# Nanobody design against an Acetobacteraceae nucleotidyltransferase domain protein

The target is a polymerase beta nucleotidyltransferase domain-containing protein from Acetobacteraceae.

Target sequence: MQTMIIGEKRERALSGEIQANAVERRRHNNQRAHDLLAGEPKLKTLVALAKKQLKAKQVWIFGSRANGTNRSDSDWDIFLVLPNTATDNDLNPVTTWSIGRSAGLIADVVAERDIEVRSAINVPNTLSYVLHREGVRVA

Starting nanobody, numbered sequentially along the chain: QLQLVESGGGLVQAGGSMRLSCAASRNIADASVGWHRQAPGKQRELVAKIMREYTIYADSVKGRFTISRDNTKNTVYLQMNSLKVEDTAVYYCAALVRSEDRFYWGQGTQVTVSS

Predicted structure:
Amino acid sequence: MQTMIIGEKRERALSGEIQANAVERRRHNNQRAHDLLAGEPKLKTLVALAKKQLKAKQVWIFGSRANGTNRSDSDWDIFLVLPNTATDNDLNPVTTWSIGRSAGLIADVVAERDIEVRSAINVPNTLSYVLHREGVRVA
Amino acid sequence: QLQLVESGGGLVQAGGSMRLSCAASRNIADASVGWHRQAPGKQRELVAKIMREYTIYADSVKGRFTISRDNTKNTVYLQMNSLKVEDTAVYYCAALVRSEDRFYWGQGTQVTVSS
Repeated sequence: MQTMIIGEKRERALSGEIQANAVERRRHNNQRAHDLLAGEPKLKTLVALAKKQLKAKQVWIFGSRANGTNRSDSDWDIFLVLPNTATDNDLNPVTTWSIGRSAGLIADVVAERDIEVRSAINVPNTLSYVLHREGVRVA
Repeated sequence: QLQLVESGGGLVQAGGSMRLSCAASRNIADASVGWHRQAPGKQRELVAKIMREYTIYADSVKGRFTISRDNTKNTVYLQMNSLKVEDTAVYYCAALVRSEDRFYWGQGTQVTVSS
């Protein structure tokens, strides 16, 4: 199971412009993550539950809420990076849905093991590709 | 309440193709719908999921299976190409209906891939 790709792309010559763009992307992510967490307290609760119950290593927001095109009634699209020791039960959609339900947030929650997330690369128009480019890491 | 009915399963030779359908008893345009499968002696696993803006595939089916939705027919499809013996399983449709915060399962359809 996996459509998420995270990979390191080889750039044409490393330059200050590439480094400056990476710094700016991190600053933008951090501001966006702050705004999302401040604007929805239930998201903070979801992050805490994902860490406590599933030992989530990272929590990402994707979709319209990540790129700011959301409506007030838009879905929360959430991606959990779990330890490589995560069981199939931890990845079960009822289990991941239950994290959102316990936080009181109506959300579509997808989980993958860290190794699969890290090894996945270069499938355009997949969640992995979009997450790397447009997702917001909130934890 | 929502009923999901899978159809389209059966026997197919390795390398062949098959399309599964998941017919919903009412409008599911606001739902996330997934196909899961369970082989004998194994746990149920996600195969593909269609969400409002994205699709997700298990690594084992990437490039071979395609999930799609026809909201005018309240139906979600799984097109399965280049089938392998290891794709043999009962395939289940599942839907999370956002407005209800409810999770629904179908009864399953058997897919058997012979070598």

All structures and binding effects here are computed predictions, not measurements.

## The CDR2 and CDR3 contacts

The first candidate puts I56Q+R98N into the starting design, our initial template. Binder I56 grazes target V110 and L127, while R98 salt-bridges to target D75 and rests against I106. Relative to the template, the pair is likely detrimental to binding. No reliable pose emerges, but losing the positive charge beside an aspartate is a plausible cost.

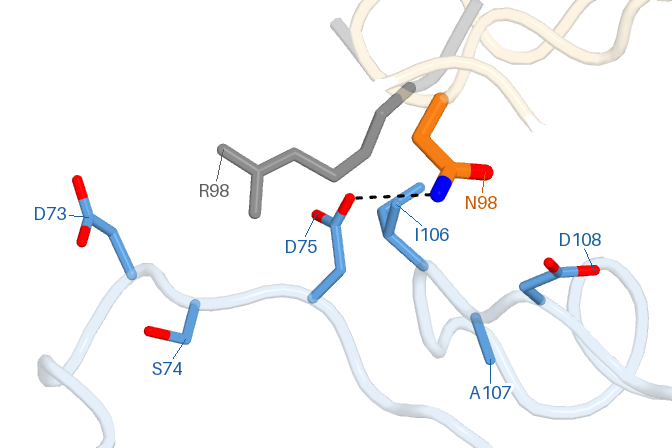
R98N near target D75, I106 and D108, with the old side chain gray, the new one orange and target residues blue. Dashes in these pictures mark polar contacts in a single prediction; the text goes by what most predictions agree on, which may be fewer bonds.

Next is Y54K+D101I. Binder Y54 lies against target F62 and G63, hydrogen-bonding to the latter's backbone, while D101 hydrogen-bonds to target W97 and salt-bridges to R101. If tested, this candidate should come out behind the template. Its placement is uncertain, and losing either the ring or the carboxylate could be responsible.

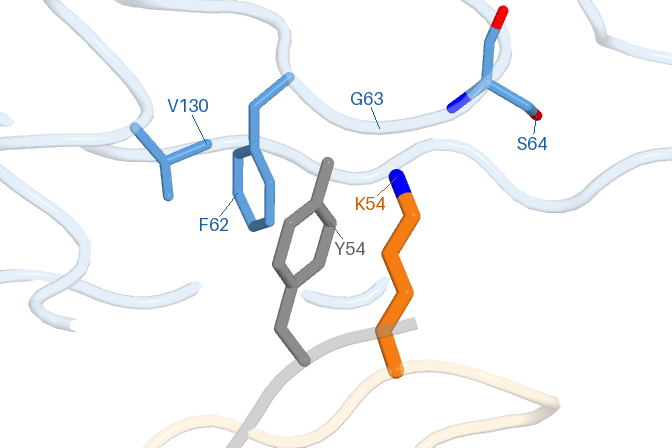
Y54K beside target F62, G63 and S64.

M51I+R52K changes neighbors in CDR2. Binder M51 touches target F62 and D108, and R52 only brushes target D75. Should the binder carry both swaps, its predicted affinity rises, so this becomes the template.

The pose shifts: I51 keeps the methionine's partners and adds target V110, and K52 salt-bridges to target D77. Binder K49, Y54 and R98 gain target V110, L127 and D77 respectively, while contacts with target G63, S64 and I106 are given up. A branched hydrophobe and a better-placed charge may suit this mixed nonpolar and acidic surface, though neither swap can take the credit alone.

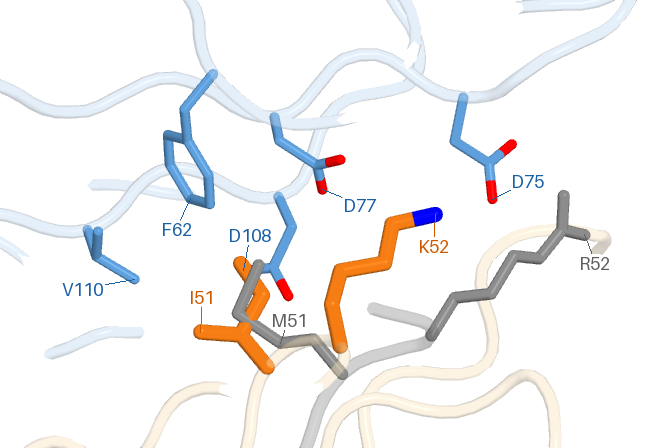
M51I+R52K among target F62, D75, D77, D108 and V110.

## CDR1 and the neighboring loops

In S32D+Y54S, the binder's serine starts out hydrogen-bonded to target D108, and its tyrosine now sits against target F62, L127 and V130. The combination is likely very detrimental to binding compared with the template. There is no dependable pose, but an aspartate could repel target D108, and serine is probably too small to cover the hydrophobic patch.

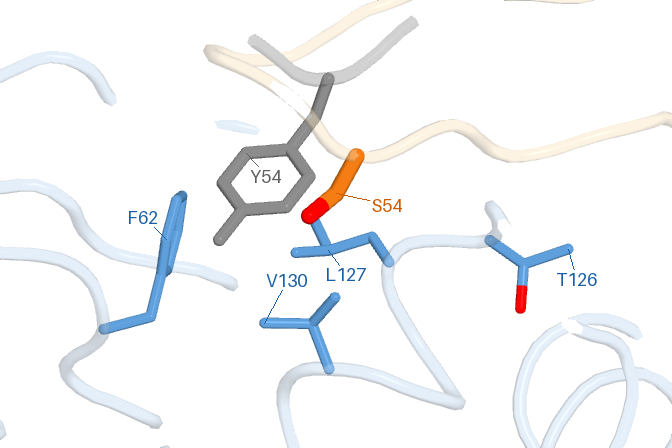
Y54S with target F62, L127 and V130.

A29G+E53R alters two binder residues that have no stable contact with the target. In a test, it should fall behind the template. R53 does form a salt bridge with target E134, so the contacts don't explain the decline. An added ion pair does not guarantee a better design.

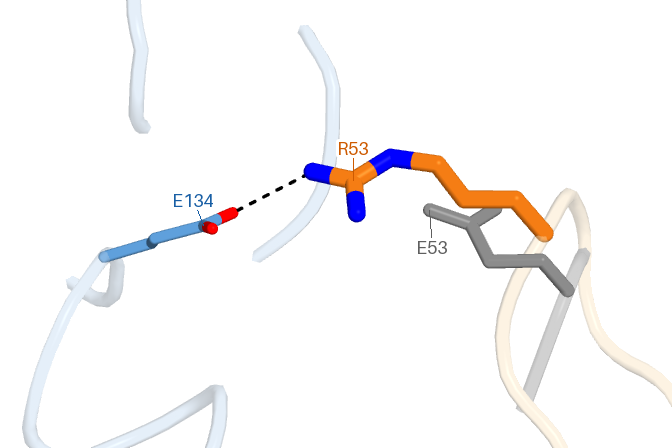
E53R with target E134.

S32E+D101G replaces the serine bonded to target D108 and the aspartate that engages target W97, R101 and now I106. With these swaps, affinity is predicted to fall sharply. The complex can't be modelled confidently. Glutamate presumably brings like charges together, while glycine removes the carboxylate and may loosen CDR3.

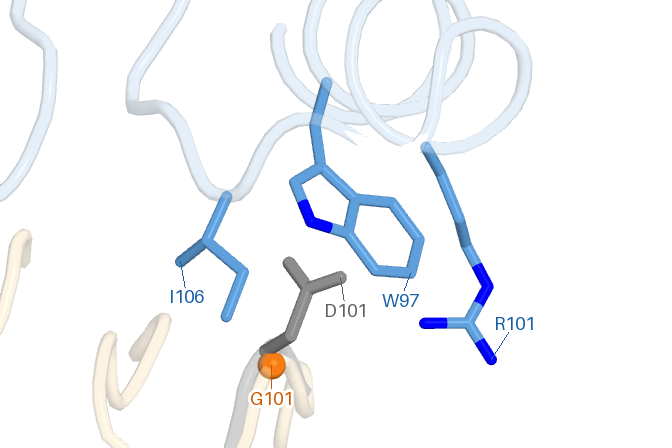
D101G laid onto the template's pose, near target W97, R101 and I106.

## CDR2 and CDR3 around target D108 and W97

K49Q+Y54D involves a binder lysine that salt-bridges to target D108 and leans on V110, plus the tyrosine on the target's F62 patch. Against the template, it is likely to harm binding severely. No clear pose results. The probable trouble is that CDR2 loses a positive charge near an acid and gains a negative one against nonpolar side chains.

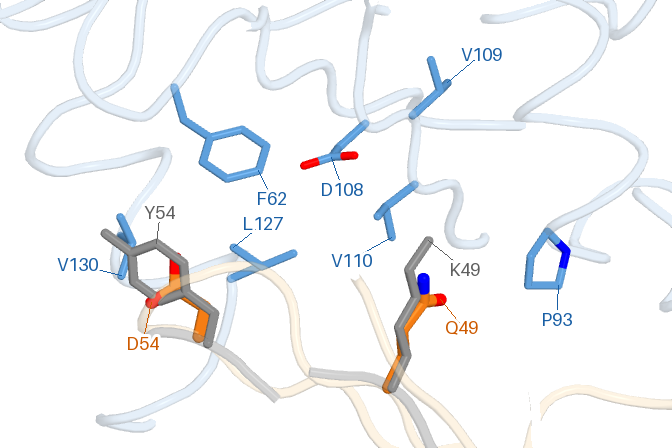
K49Q+Y54D with target F62, D108, V110 and L127.

In T55P+D101N, binder T55 has no lasting target contact, whereas D101 holds target W97 and R101. If tested, it should finish far behind the template. The binding mode is unresolved. Asparagine keeps roughly the shape of aspartate but lacks its charge, which suggests the salt bridge matters, although proline could also distort CDR2.

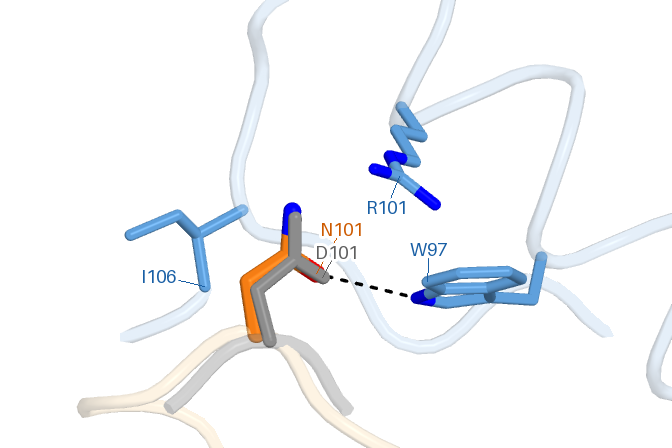
D101N beside target W97, R101 and I106.

Y57F+R98P changes a tyrosine that skims target E112 and the arginine that now bridges to target D75, D77 and D108. Should the binder carry both, its expected affinity drops steeply. Without a trustworthy pose the reason is an inference: proline can't pair with that acidic cluster and may bend CDR3 unfavorably.

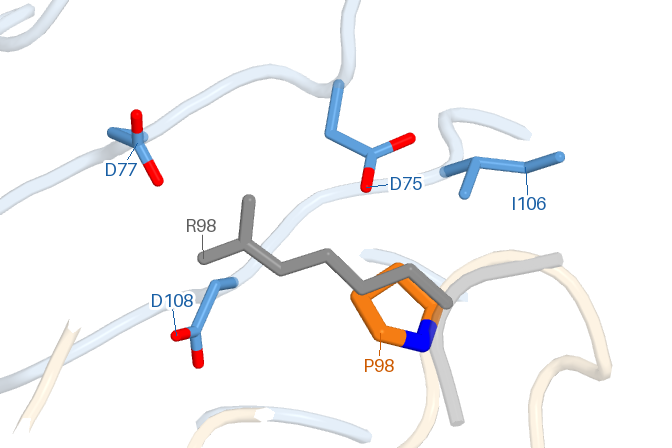
R98P near target D75, D77 and D108.

D101W+F103L stays within CDR3, where D101 meets target W97, R101 and I106, and F103 covers target P93, V94 and W97. This is likely much worse for binding than the template. No convincing placement appears. Tryptophan's bulk probably can't substitute for a charge pair, and leucine may cover the target helix less well than a ring.

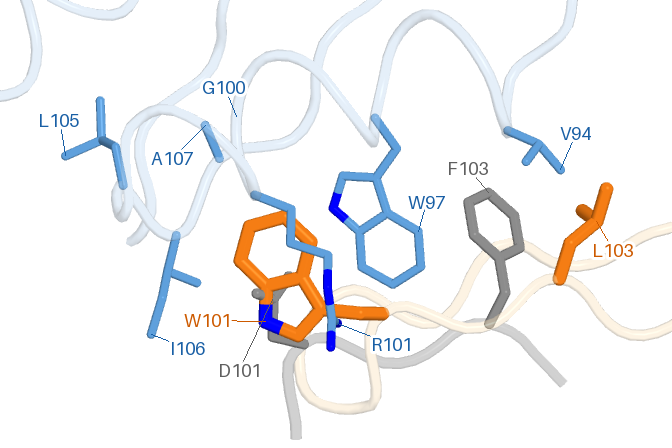
D101W+F103L with target V94, W97, R101 and I106.

Y57S+D101A shortens the tyrosine at the edge of target E112 and the aspartate paired with target R101. Put to a test, it should trail the template by a wide margin. Its contacts are uncertain. Every replacement of binder D101 so far accompanies a loss, which points to the carboxylate, though each comes with a second swap.

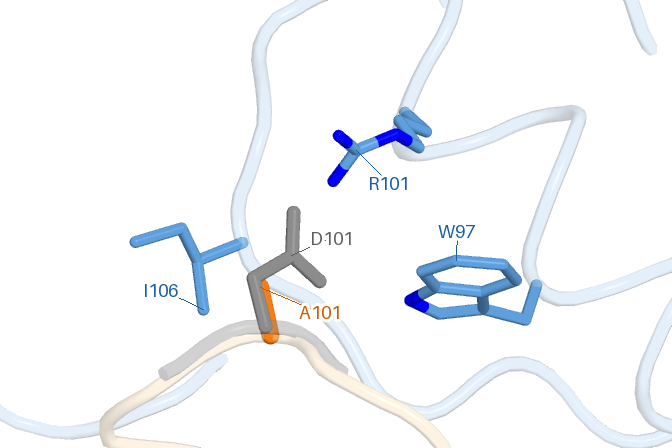
D101A laid onto the template's pose, beside target W97, R101 and I106.

I56L+R98N takes an isoleucine lying against target V110 and L127, along with the arginine at the acidic cluster. With both in place, computed affinity falls. L56 moves to target F79, and N98 hydrogen-bonds to target D75 and touches I106, but the salt bridges are gone. Binder T55 gains backbone bonds to target N125 and L127, while binder W105 leaves target V94. The new neutral contacts apparently don't make up for the lost charge pairing.

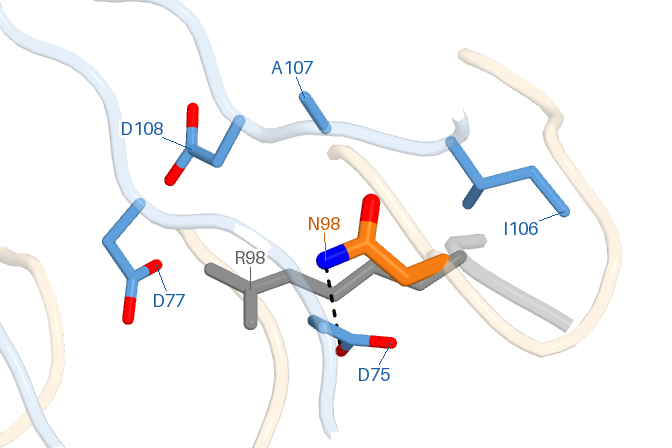
R98N among target D75, D77, I106 and D108.

## The surfaces around target F62 and V94

In K52L+F103Y, the binder's lysine starts salt-bridged to target D77, and its phenylalanine rests on target P93, V94 and W97. Relative to the template, the pair is likely highly beneficial for binding, and it is carried forward as the new template.

L52 stays against target D77 and adds F62, while Y103 keeps target V94 and W97. Binder R98 gains a hydrogen bond to the backbone of target W76, though binder H36 and I56 lose target P93 and L127 respectively. Leucine may extend the hydrophobic cover over target F62 while binder R98 still satisfies the nearby acid. The swaps arrive together, so their shares are unknown.

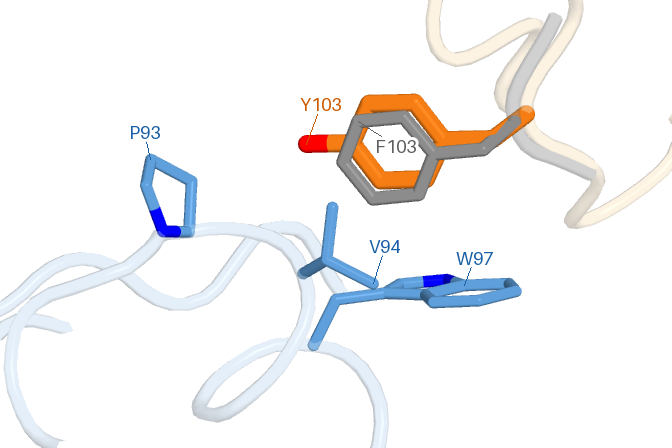
F103Y with target P93, V94 and W97.

Y54W+R102I enlarges the ring on target F62, L127 and V130, and replaces an arginine in glancing contact with target W97. If tested, it should come out far behind the template. W54 keeps target L127 and V130 but trades F62 for T126. Binder R98 loses its bond to target W76, although binder H36 regains target P93. The larger ring may nudge the interface out of register, but R102I could contribute too.

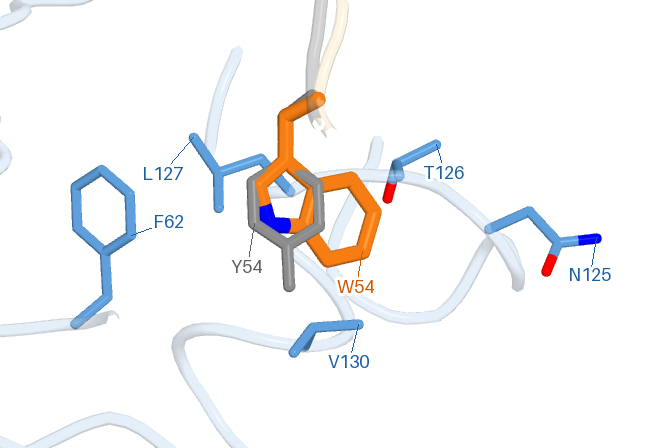
Y54W beside target F62, T126, L127 and V130.

I51T+R102M changes the isoleucine nestled against target F62, D108 and V110, plus that same peripheral arginine. Should the binder carry these, predicted affinity falls a long way. No pose is secure. Threonine is also branched, but it is smaller and polar, so it probably fills this site poorly. An effect of losing binder R102 can't be excluded.

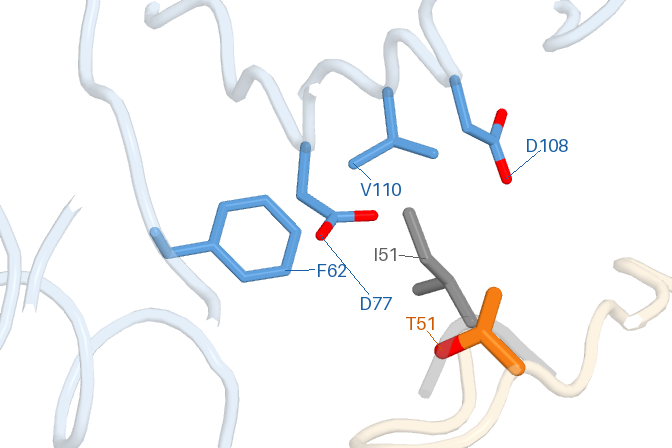
I51T laid onto the template's pose, near target F62, D108 and V110.

L96Q+R98S replaces a leucine against target W97 and D108, and the arginine holding target D75, W76 and D77. It is likely strongly detrimental to binding relative to the template. The model gives no firm placement, but CDR3 plausibly loses nonpolar packing and charge pairing at once.

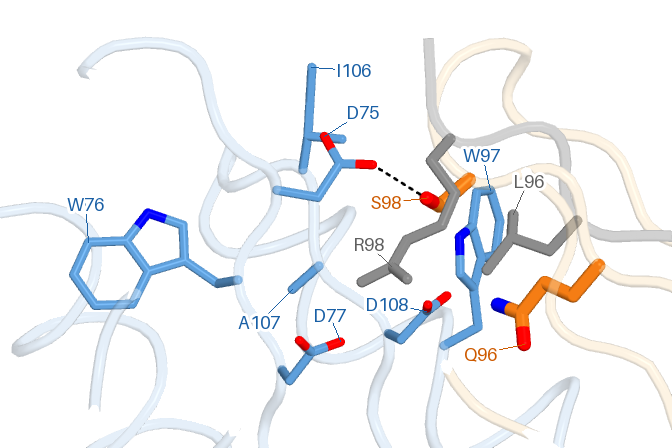
L96Q+R98S with target D75, W76, D77, W97 and D108.

## What the target wants from a binder

The best design overall is the start plus M51I+R52L+F103Y. It is predicted to bind far better than the starting nanobody, and its interface is modelled confidently.

Final sequence: QLQLVESGGGLVQAGGSMRLSCAASRNIADASVGWHRQAPGKQRELVAKIILEYTIYADSVKGRFTISRDNTKNTVYLQMNSLKVEDTAVYYCAALVRSEDRYYWGQGTQVTVSS

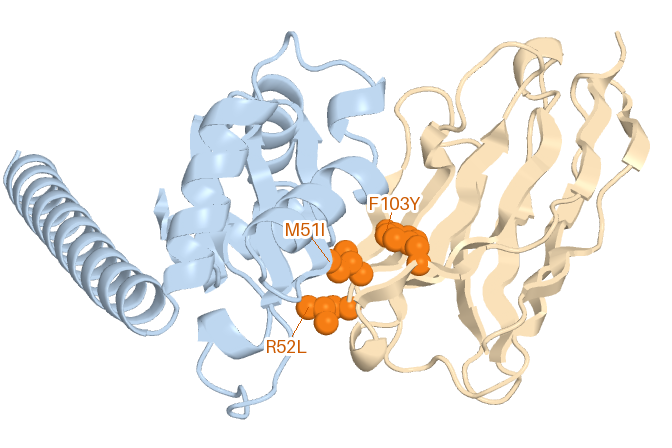
The whole final complex, with the target pale blue, the binder pale orange and the side chains changed by M51I+R52L+F103Y as orange spheres.

The predictions favor hydrophobic cover over the target's F62, V110, L127 and V130. In the binder, that means aliphatic side chains at 51 and 52 and tyrosine at 54. On the target helix carrying V94 and W97, they favor leucine at binder 96 and an aromatic ring at 103, with tyrosine in the best design.

Around that packing, they favor matched polar partners: binder R98 for target D75 and D77, binder K49 and the neutral S32 for target D108, and binder D101 for target W97 and R101. Not every salt bridge needs keeping, since the best design gives up the one at binder 52.

They argue against acids at binder 32, removing the charge at 49, 98 or 101, polar residues at 51 or 96, and small, charged or oversized replacements at 54. Keeping binder R102 also looks prudent despite its light contact. Because all the swaps come in pairs, these preferences are inferences, best supported at 54, 98 and 101, where varied replacements repeatedly accompany predicted losses.